# Antibody Fv mutations against a Rieske domain-containing protein

The target is a Rieske domain-containing protein from Poribacteria bacterium.

Target sequence: MSDYTTVTKTSAIREGRGKAFTINGRRIAIFNENGEFCAVDNTCPHALGSLGRGRIRNGIAVCPVHGYAYDTKTGECQTDPRLRVRTYPVIVEDEEIKVEVKSDA

Starting Fv, numbered sequentially along each chain: VH: EVQLVESGGGLVQPGGSLRLSCAASGFNILFFIMHWVRQAPGKGLEWVASIMAILEETSYADSVKGRFTISADTSKNTAYLQMNSLRAEDTAVYYCARLESFALAYWGQGTLVTVSS VL: DIQMTQSPSSLSASVGDRVTITCRASQSISEGLAWYQQKPGKAPKLLIYSASKLASGVPSRFSGSRSGTDFTLTISSLQPEDFATYYCQQILYLTSTFGQGTKVEIK

Folding the sequences together gives this model.
């Protein structure tokens, strides 16, 4: 609850797209699909690409480097089931996107 | 086991149309970039078109833009290449292939298209 | 558009020879290059991916390397079954370019 960070406004992330942010020292990609927002690790574990520079469709984020596809609800890679990304809780209040990244300290 | 089986090749006159199919098994085509690659008799390999079905994104070689359309029917796990306004220089064996890590690791057997008067 | 210049277009060599084939990209493609072997009447077979990584089941006499935009396929000791045509390929997301091929003939 106390670990939610206001990141940006909903208007900052285009429909079908993502954007990378640094939140509590972590690189996190936030995607907009149909006015719904989700957050996952920004680093694609396959080849270290930036997921935030990729696209999202039907809840699947696609890395722009090799096209590796991740389910944004579960974090599971659809392209290689051995890979996954962490997901983060997201809420939207007053057109502000807030992401929970629990503090290490 | 991953398998790709092309079909739909044959003899067609210049200006005609033909649709190639690439039936995939052992994986869900929705989540992979699929390629069509052709090889004219005695010639090298030429990339023709690509599709990422989950994103509905396609790309084409300049030699086929406006004449060829790549598509996918994920309910049949099949990719297609619709070829219109065919020319003699489109005569080739057409392969479908699946992209993995900057490489086409899986190829079909190919299907021959002959464009001749 | 990225062009791939492959050389030589053909070569003759004896069993046991070290064979080197090169491809040059017209611009930086990082490690985004693959090498294929193709025998007459067959689909291409992947040998090397990501410039230098050996594909599964491929003999260790095949290797790949990169220096800037120059890429090399090496066969350390040519075998009779290595008589084939070899292609490099660059892939950038949904676009791709093949080199023109190198025919390796056994002398």
């Amino acid at each position: 609850m106390s670990d939610y960070t206001t990141v940006t406004k909903t208007s900052a992330i285009r429909e079908g797209r993502g954007k990378a942010f640094t939140i509590n020292g972590r690189r996190i990609a936030i995607f907009n699909e149909n006015g719904e927002f989700c957050a996952v690790d920004n680093t694609c574990p396959h080849a270290l690409g930036s997921l935030g520079r990729g696209r999202i469709r039907n809840g699947i984020a696609v890395c722009p480097v090799h096209g590796y596809a991740y389910d944004t609800k579960t974090g599971e890679c659809q392209t290689d089931p051995r890979l996954r990304v962490r997901t983060y809780p997201v809420i939207v209040e007053d057109e502000e996107i807030k992401v929970e990244v629990k503090s290490d300290a | 086991e991953v398998q790709l089986v092309e079909s739909g090749g044959g003899l067609v006159q210049p200006g005609g149309s033909l649709r190639l199919s690439c039936a995939a098994s052992g994986f869900n085509i929705l989540f992979f970039i699929m390629h069509w690659v052709r090889q004219a008799p005695g010639k090298g390999l030429e990339w023709v078109a690509s599709i990422m079905a989950i994103l509905e994104e396609t790309s084409y070689a300049d030699s086929v833009k406006g004449r060829f359309t790549i598509s996918a029917d994920t309910s049949k796990n099949t990719a297609y290449l619709q070829m219109n306004s065919l020319r003699a220089e489109d005569t080739a064996v057409y392969y479908c292939a699946r992209l993995e890590s900057f490489a086409l690791a899986y190829w079909g057997q190919g299907t021959l298209v002959t464009v001749s008067s | 558009d990225i062009q791939m210049t492959q050389s030589p277009s053909s070569l003759s060599a004896s069993v046991g020879d070290r064979v080197t084939i090169t491809c040059r990209a017209s611009q930086s493609i990082s490690e985004g290059l693959a090498w294929y072997q193709q025998k007459p009447g067959k689909a291409p077979k992947l040998l090397i991916y990501s410039a230098s990584k050996l594909a599964s089941g491929v003999p260790s006499r095949f290797s790949g390397s990169r220096s800037g935009t120059d890429f090399t396929l090496t066969i350390s000791s040519l075998q009779p079954e290595d008589f084939a045509t070899y292609y490099c390929q660059q892939i950038l997301y949904l676009t791709s370019t093949f080199g023109q091929g190198t025919k390796v003939e056994i002398k």

All structures and binding effects described here are computed predictions, not measurements.

## Heavy-chain CDR-H3 and CDR-H2

Judged against the starting design, heavy-chain S101G/F102D/A105D confers improved predicted binding and becomes the reference. S101 gives up its hydrogen bond to target H46 and F102 its packing on target H66, while position 105 stays clear of the target. New hydrogen bonds join the heavy-chain F31 backbone to target T79 and heavy-chain E100 to target Y68, although E100 now lies near the like-charged target D80. The loop may settle differently, but this candidate cannot apportion the credit.

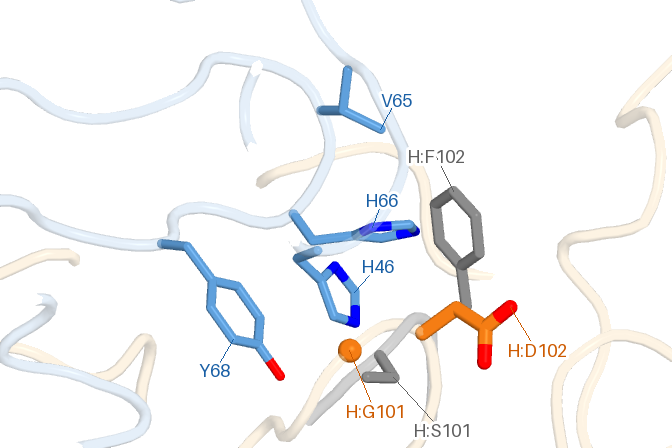
Heavy-chain S101G and F102D near target H46, H66 and Y68, with old side chains gray, new ones orange and target residues blue. Throughout, dashed lines are the polar contacts of just the one model drawn; the description keeps to bonds found in a majority of the models.

Under heavy-chain I54D, the predicted interaction is strongly disfavoured. I54 packs on target I60 and hydrogen-bonds through its backbone to target R57, whereas the aspartate candidate cannot be placed reliably. A charge is probably costly against this hydrophobic surface.

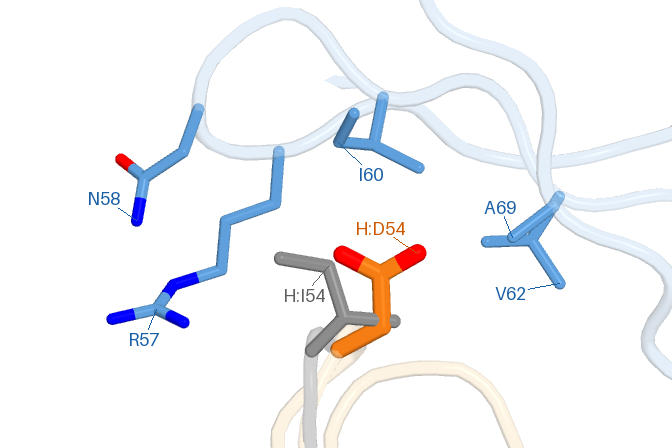
Heavy-chain I54D, laid onto the earlier pose, near target R57, I60 and V62.

With heavy-chain D102P, predicted affinity stays about level. Proline packs on target H66, which aspartate only grazes. The position therefore seems not to require a negative charge, and the reference keeps D102.

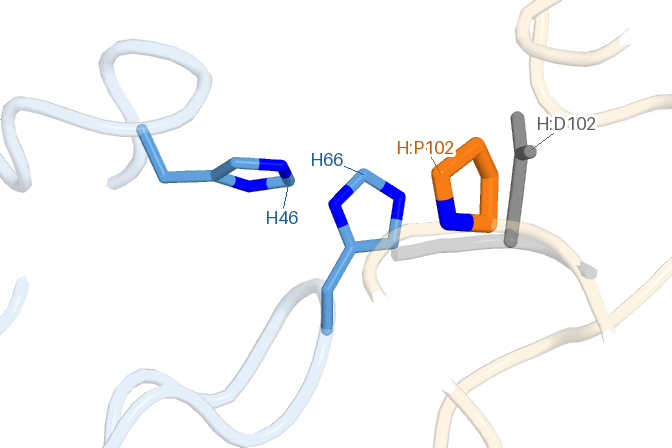
Heavy-chain D102P beside target H46 and H66.

The heavy-chain D102F candidate is expected to bind more weakly than the reference. Restoring phenylalanine restores packing on target H66, but proline makes that contact without penalty, so aromatic bulk may be the problem. This reversal suggests that F102D contributes to the first candidate's gain.

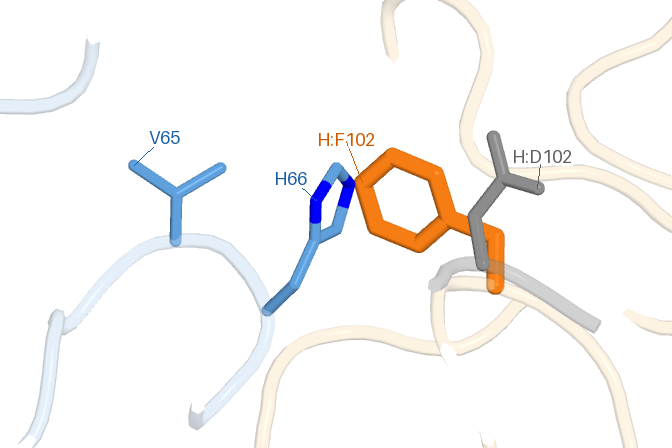
Heavy-chain D102F beside target V65 and H66.

Relative to the reference, heavy-chain M52V/E100L/G101I confers diminished predicted binding. The shorter V52 retains little of methionine's packing on target V62, and L100 cannot hydrogen-bond to target Y68. I101 gains packing on target H46 and a backbone hydrogen bond to target H66, and heavy-chain I33 now packs on target G67. These gains apparently fail to offset the losses, though no single mutation can be blamed.

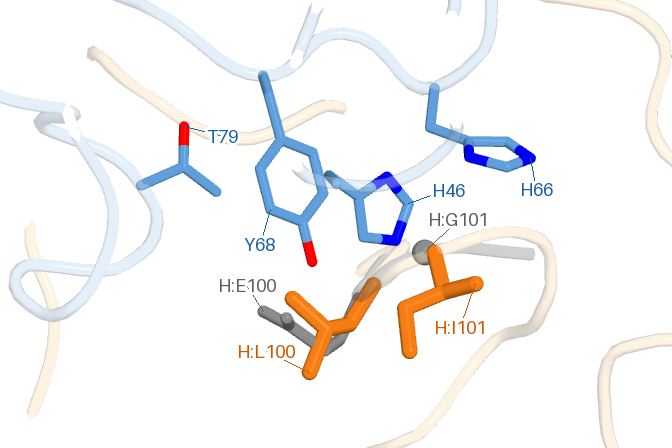
Heavy-chain G101I and E100L with target H46, H66, Y68 and T79.

## Heavy-chain CDR-H1 and CDR-H3

Under heavy-chain I29L/I33L/L104F, the modelled interaction is essentially unaffected. Positions 29 and 104 make no consistent target contact before or after, and either residue at 33 only brushes target H66 and G67. These peripheral hydrophobic swaps are not carried forward.

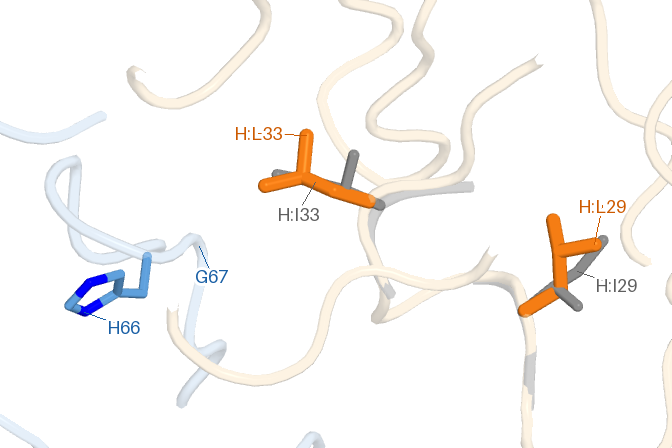
Heavy-chain I33L and I29L, shown with target H66 and G67.

With heavy-chain F31A/E100D/D102E, predicted affinity falls sharply, and no dependable binding pose emerges. The acidic swaps change only side-chain length, whereas alanine removes a ring that packs on target I60, A69 and Q78. F31A is thus the likeliest cause, although it is not tested alone.

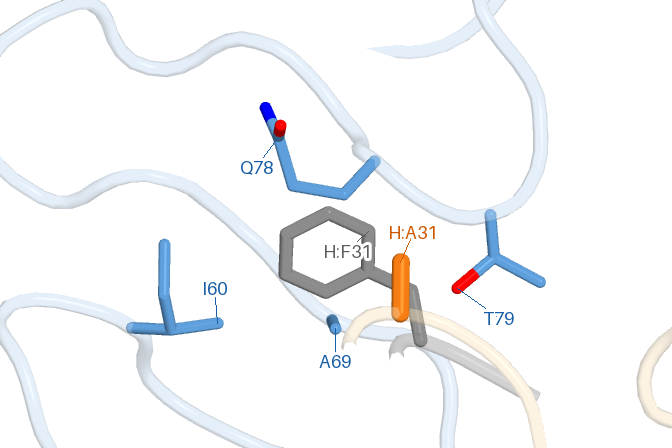
Heavy-chain F31A with target I60, A69, Q78 and T79.

The heavy-chain F32L candidate is expected to bind far more weakly than the reference. Leucine still packs on target T79, as phenylalanine does, so the contacts do not explain the loss. The flat ring may fit better or support the loop's shape.

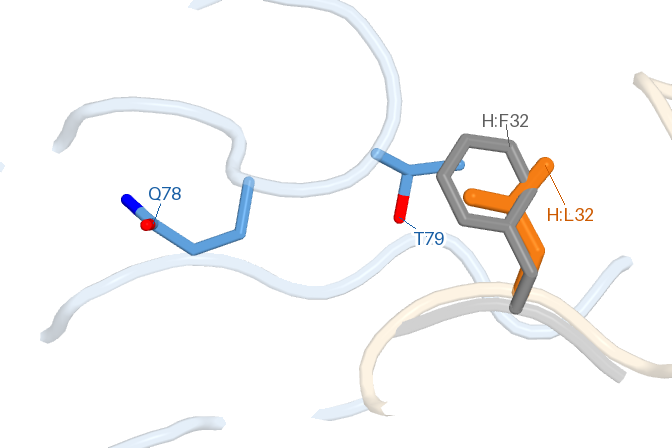
Heavy-chain F32L beside target Q78 and T79.

Judged against the reference, heavy-chain D102E confers no appreciable change in predicted binding. The longer glutamate packs on target H66 and hydrogen-bonds to it, where aspartate hardly reaches. The cost of ordering a flexible side chain may cancel the benefit, and D102 stays.

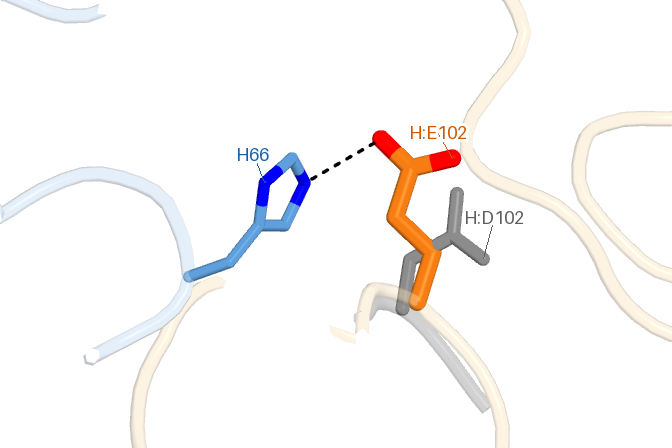
Heavy-chain D102E beside target H66.

Under heavy-chain E100D, the predicted interaction is largely unaffected. Aspartate keeps the hydrogen bond to target Y68 and no longer sits close to target D80, but the heavy-chain F31 backbone loses its bond to target T79. These effects may balance, and E100 is retained. Since both acidic swaps are tolerated alone, suspicion of F31A in the earlier triple mutant grows.

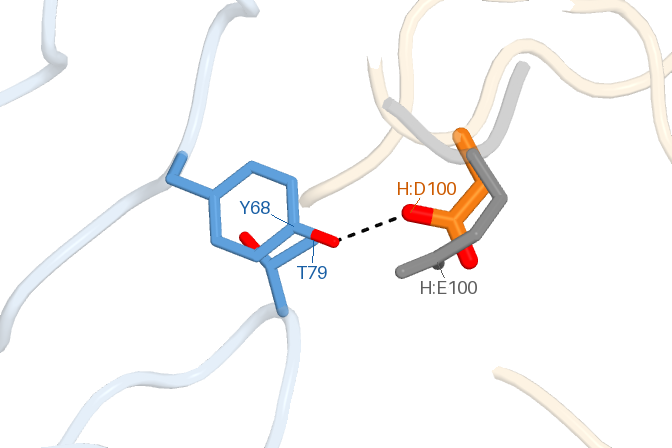
Heavy-chain E100D with target Y68 and T79.

With heavy-chain E100Q, affinity is predicted to increase, and this candidate becomes the reference. Glutamine preserves the hydrogen bond to target Y68 while removing the negative charge near target D80. Unlike aspartate, it also preserves glutamate's length, so it probably relieves repulsion without disturbing neighbouring contacts.

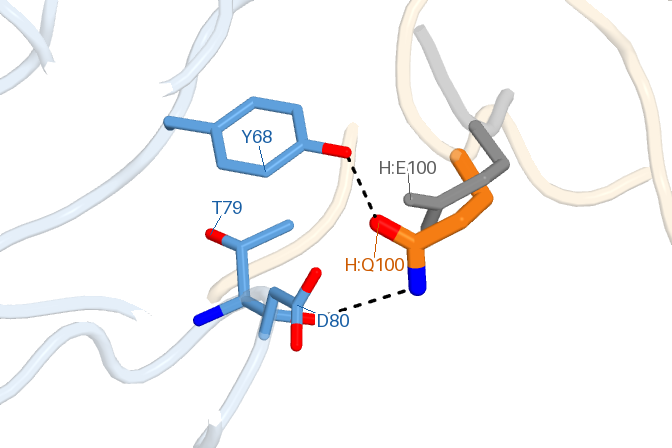
Heavy-chain E100Q with target Y68, T79 and D80.

## Light-chain CDR-L1

The light-chain G32D candidate is expected to bind more strongly than the reference and replaces it. Glycine has no lasting contact with the target, whereas aspartate packs on target H66 and hydrogen-bonds to it. A carboxylate is a good acceptor for a histidine ring NH, and this added contact plausibly accounts for the gain.

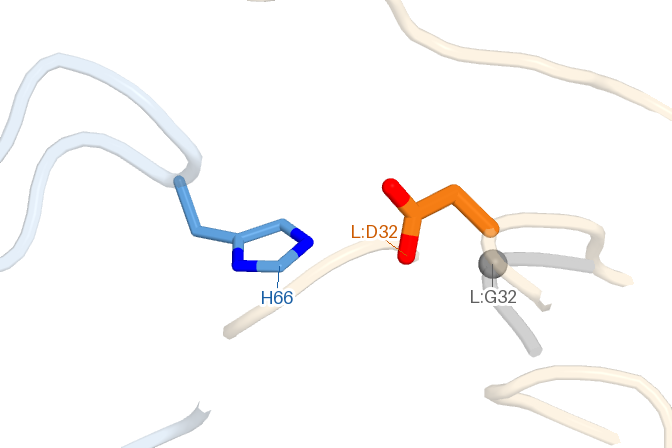
Light-chain G32D beside target H66.

Relative to the reference, light-chain S30G confers about the same predicted binding. Neither serine nor glycine engages the target steadily, so the missing hydroxyl costs no interface contact. S30 is kept.

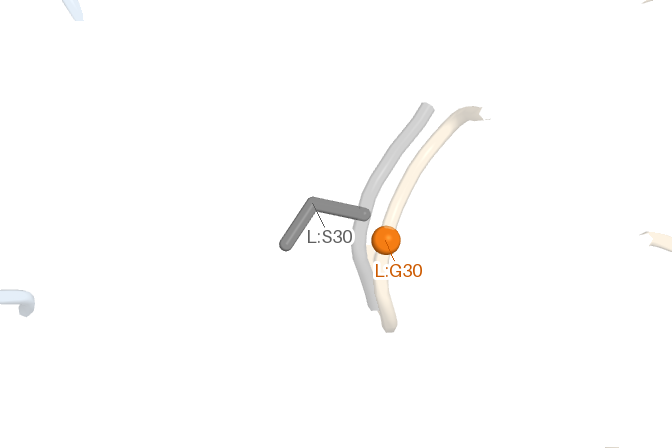
Light-chain S30G, with no target residue near enough to be drawn.

## Heavy-chain CDR-H2 and CDR-H1

Under heavy-chain L55G, the predicted interaction is strongly disfavoured. Leucine packs on target R55 and V62, and with glycine the pose becomes uncertain. Removing the side chain probably uncovers this patch of target strand and may loosen the loop.

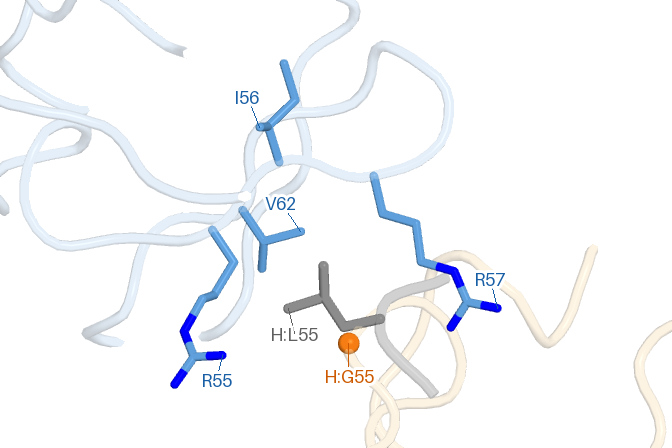
Heavy-chain L55G with target R55, R57 and V62.

With heavy-chain L55Y, predicted affinity drops steeply. Tyrosine keeps leucine's packing partners, adds target R57, and hydrogen-bonds to the backbone of target R55 and V62. However, heavy-chain E57 loses its packing on target R55. The contacts alone hardly explain so large a loss, but taken with the glycine result it suggests a site suited to a leucine-sized side chain.

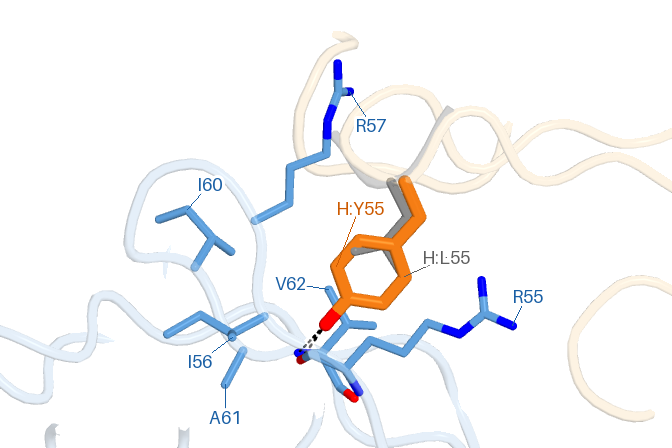
Heavy-chain L55Y with target R55, R57, I60 and V62.

The heavy-chain F32E candidate is expected to bind far more weakly than the reference. Glutamate, like leucine, still packs on target T79, so again the contacts offer no explanation. Because charged and hydrophobic replacements both fare badly, the ring itself appears to matter.

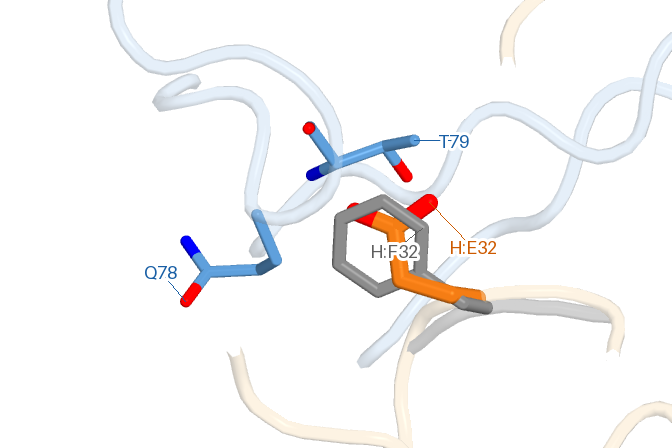
Heavy-chain F32E beside target Q78 and T79.

## The interface as a whole

The best design combines heavy-chain E100Q/S101G/F102D/A105D with light-chain G32D. It is predicted to bind far better than the starting design, with a confidently modelled interface.

Final Fv: VH: EVQLVESGGGLVQPGGSLRLSCAASGFNILFFIMHWVRQAPGKGLEWVASIMAILEETSYADSVKGRFTISADTSKNTAYLQMNSLRAEDTAVYYCARLQGDALDYWGQGTLVTVSS VL: DIQMTQSPSSLSASVGDRVTITCRASQSISEDLAWYQQKPGKAPKLLIYSASKLASGVPSRFSGSRSGTDFTLTISSLQPEDFATYYCQQILYLTSTFGQGTKVEIK

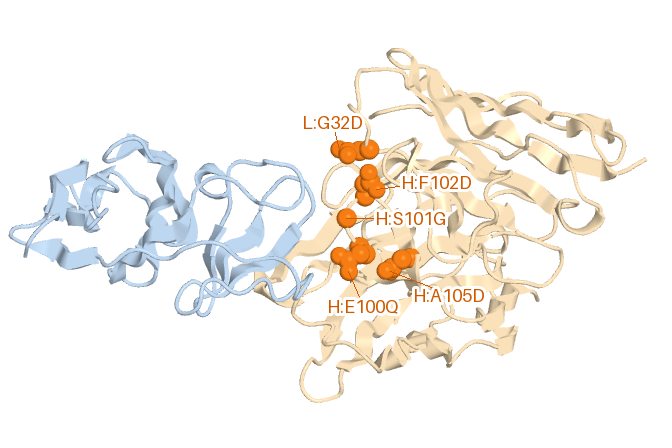
The final complex, with the target pale blue, the binder pale orange and side chains that differ from the start as orange spheres.

The predictions favour a hydrophobic centre: heavy-chain I54 on target I60, L55 on target R55 and V62, and aromatic rings at heavy-chain 31 and 32 against target I60, A69, Q78 and T79. Heavy-chain M52 on target V62 and light-chain Y93 on target P64 and G67 add packing, while heavy-chain E56 and E57 form salt bridges to target R57 and R55, respectively. These supporting residues are not tested individually.

Around the target's loops, the predictions favour well-placed polar groups. A neutral amide suits heavy-chain 100, where Q100 hydrogen-bonds to target Y68 and the T79 backbone in the final model. The heavy-chain G101 backbone also bonds to target Y68, and aspartate at light-chain 32 engages target H66. Heavy-chain 102 accepts aspartate, glutamate or proline.

The changes to avoid, on these predictions, are an acid at heavy-chain 54, a much smaller or larger residue at 55, loss of the ring at 32 and probably 31, phenylalanine at 102, and a negative charge close to target D80. Additional contacts alone do not ensure better predicted binding.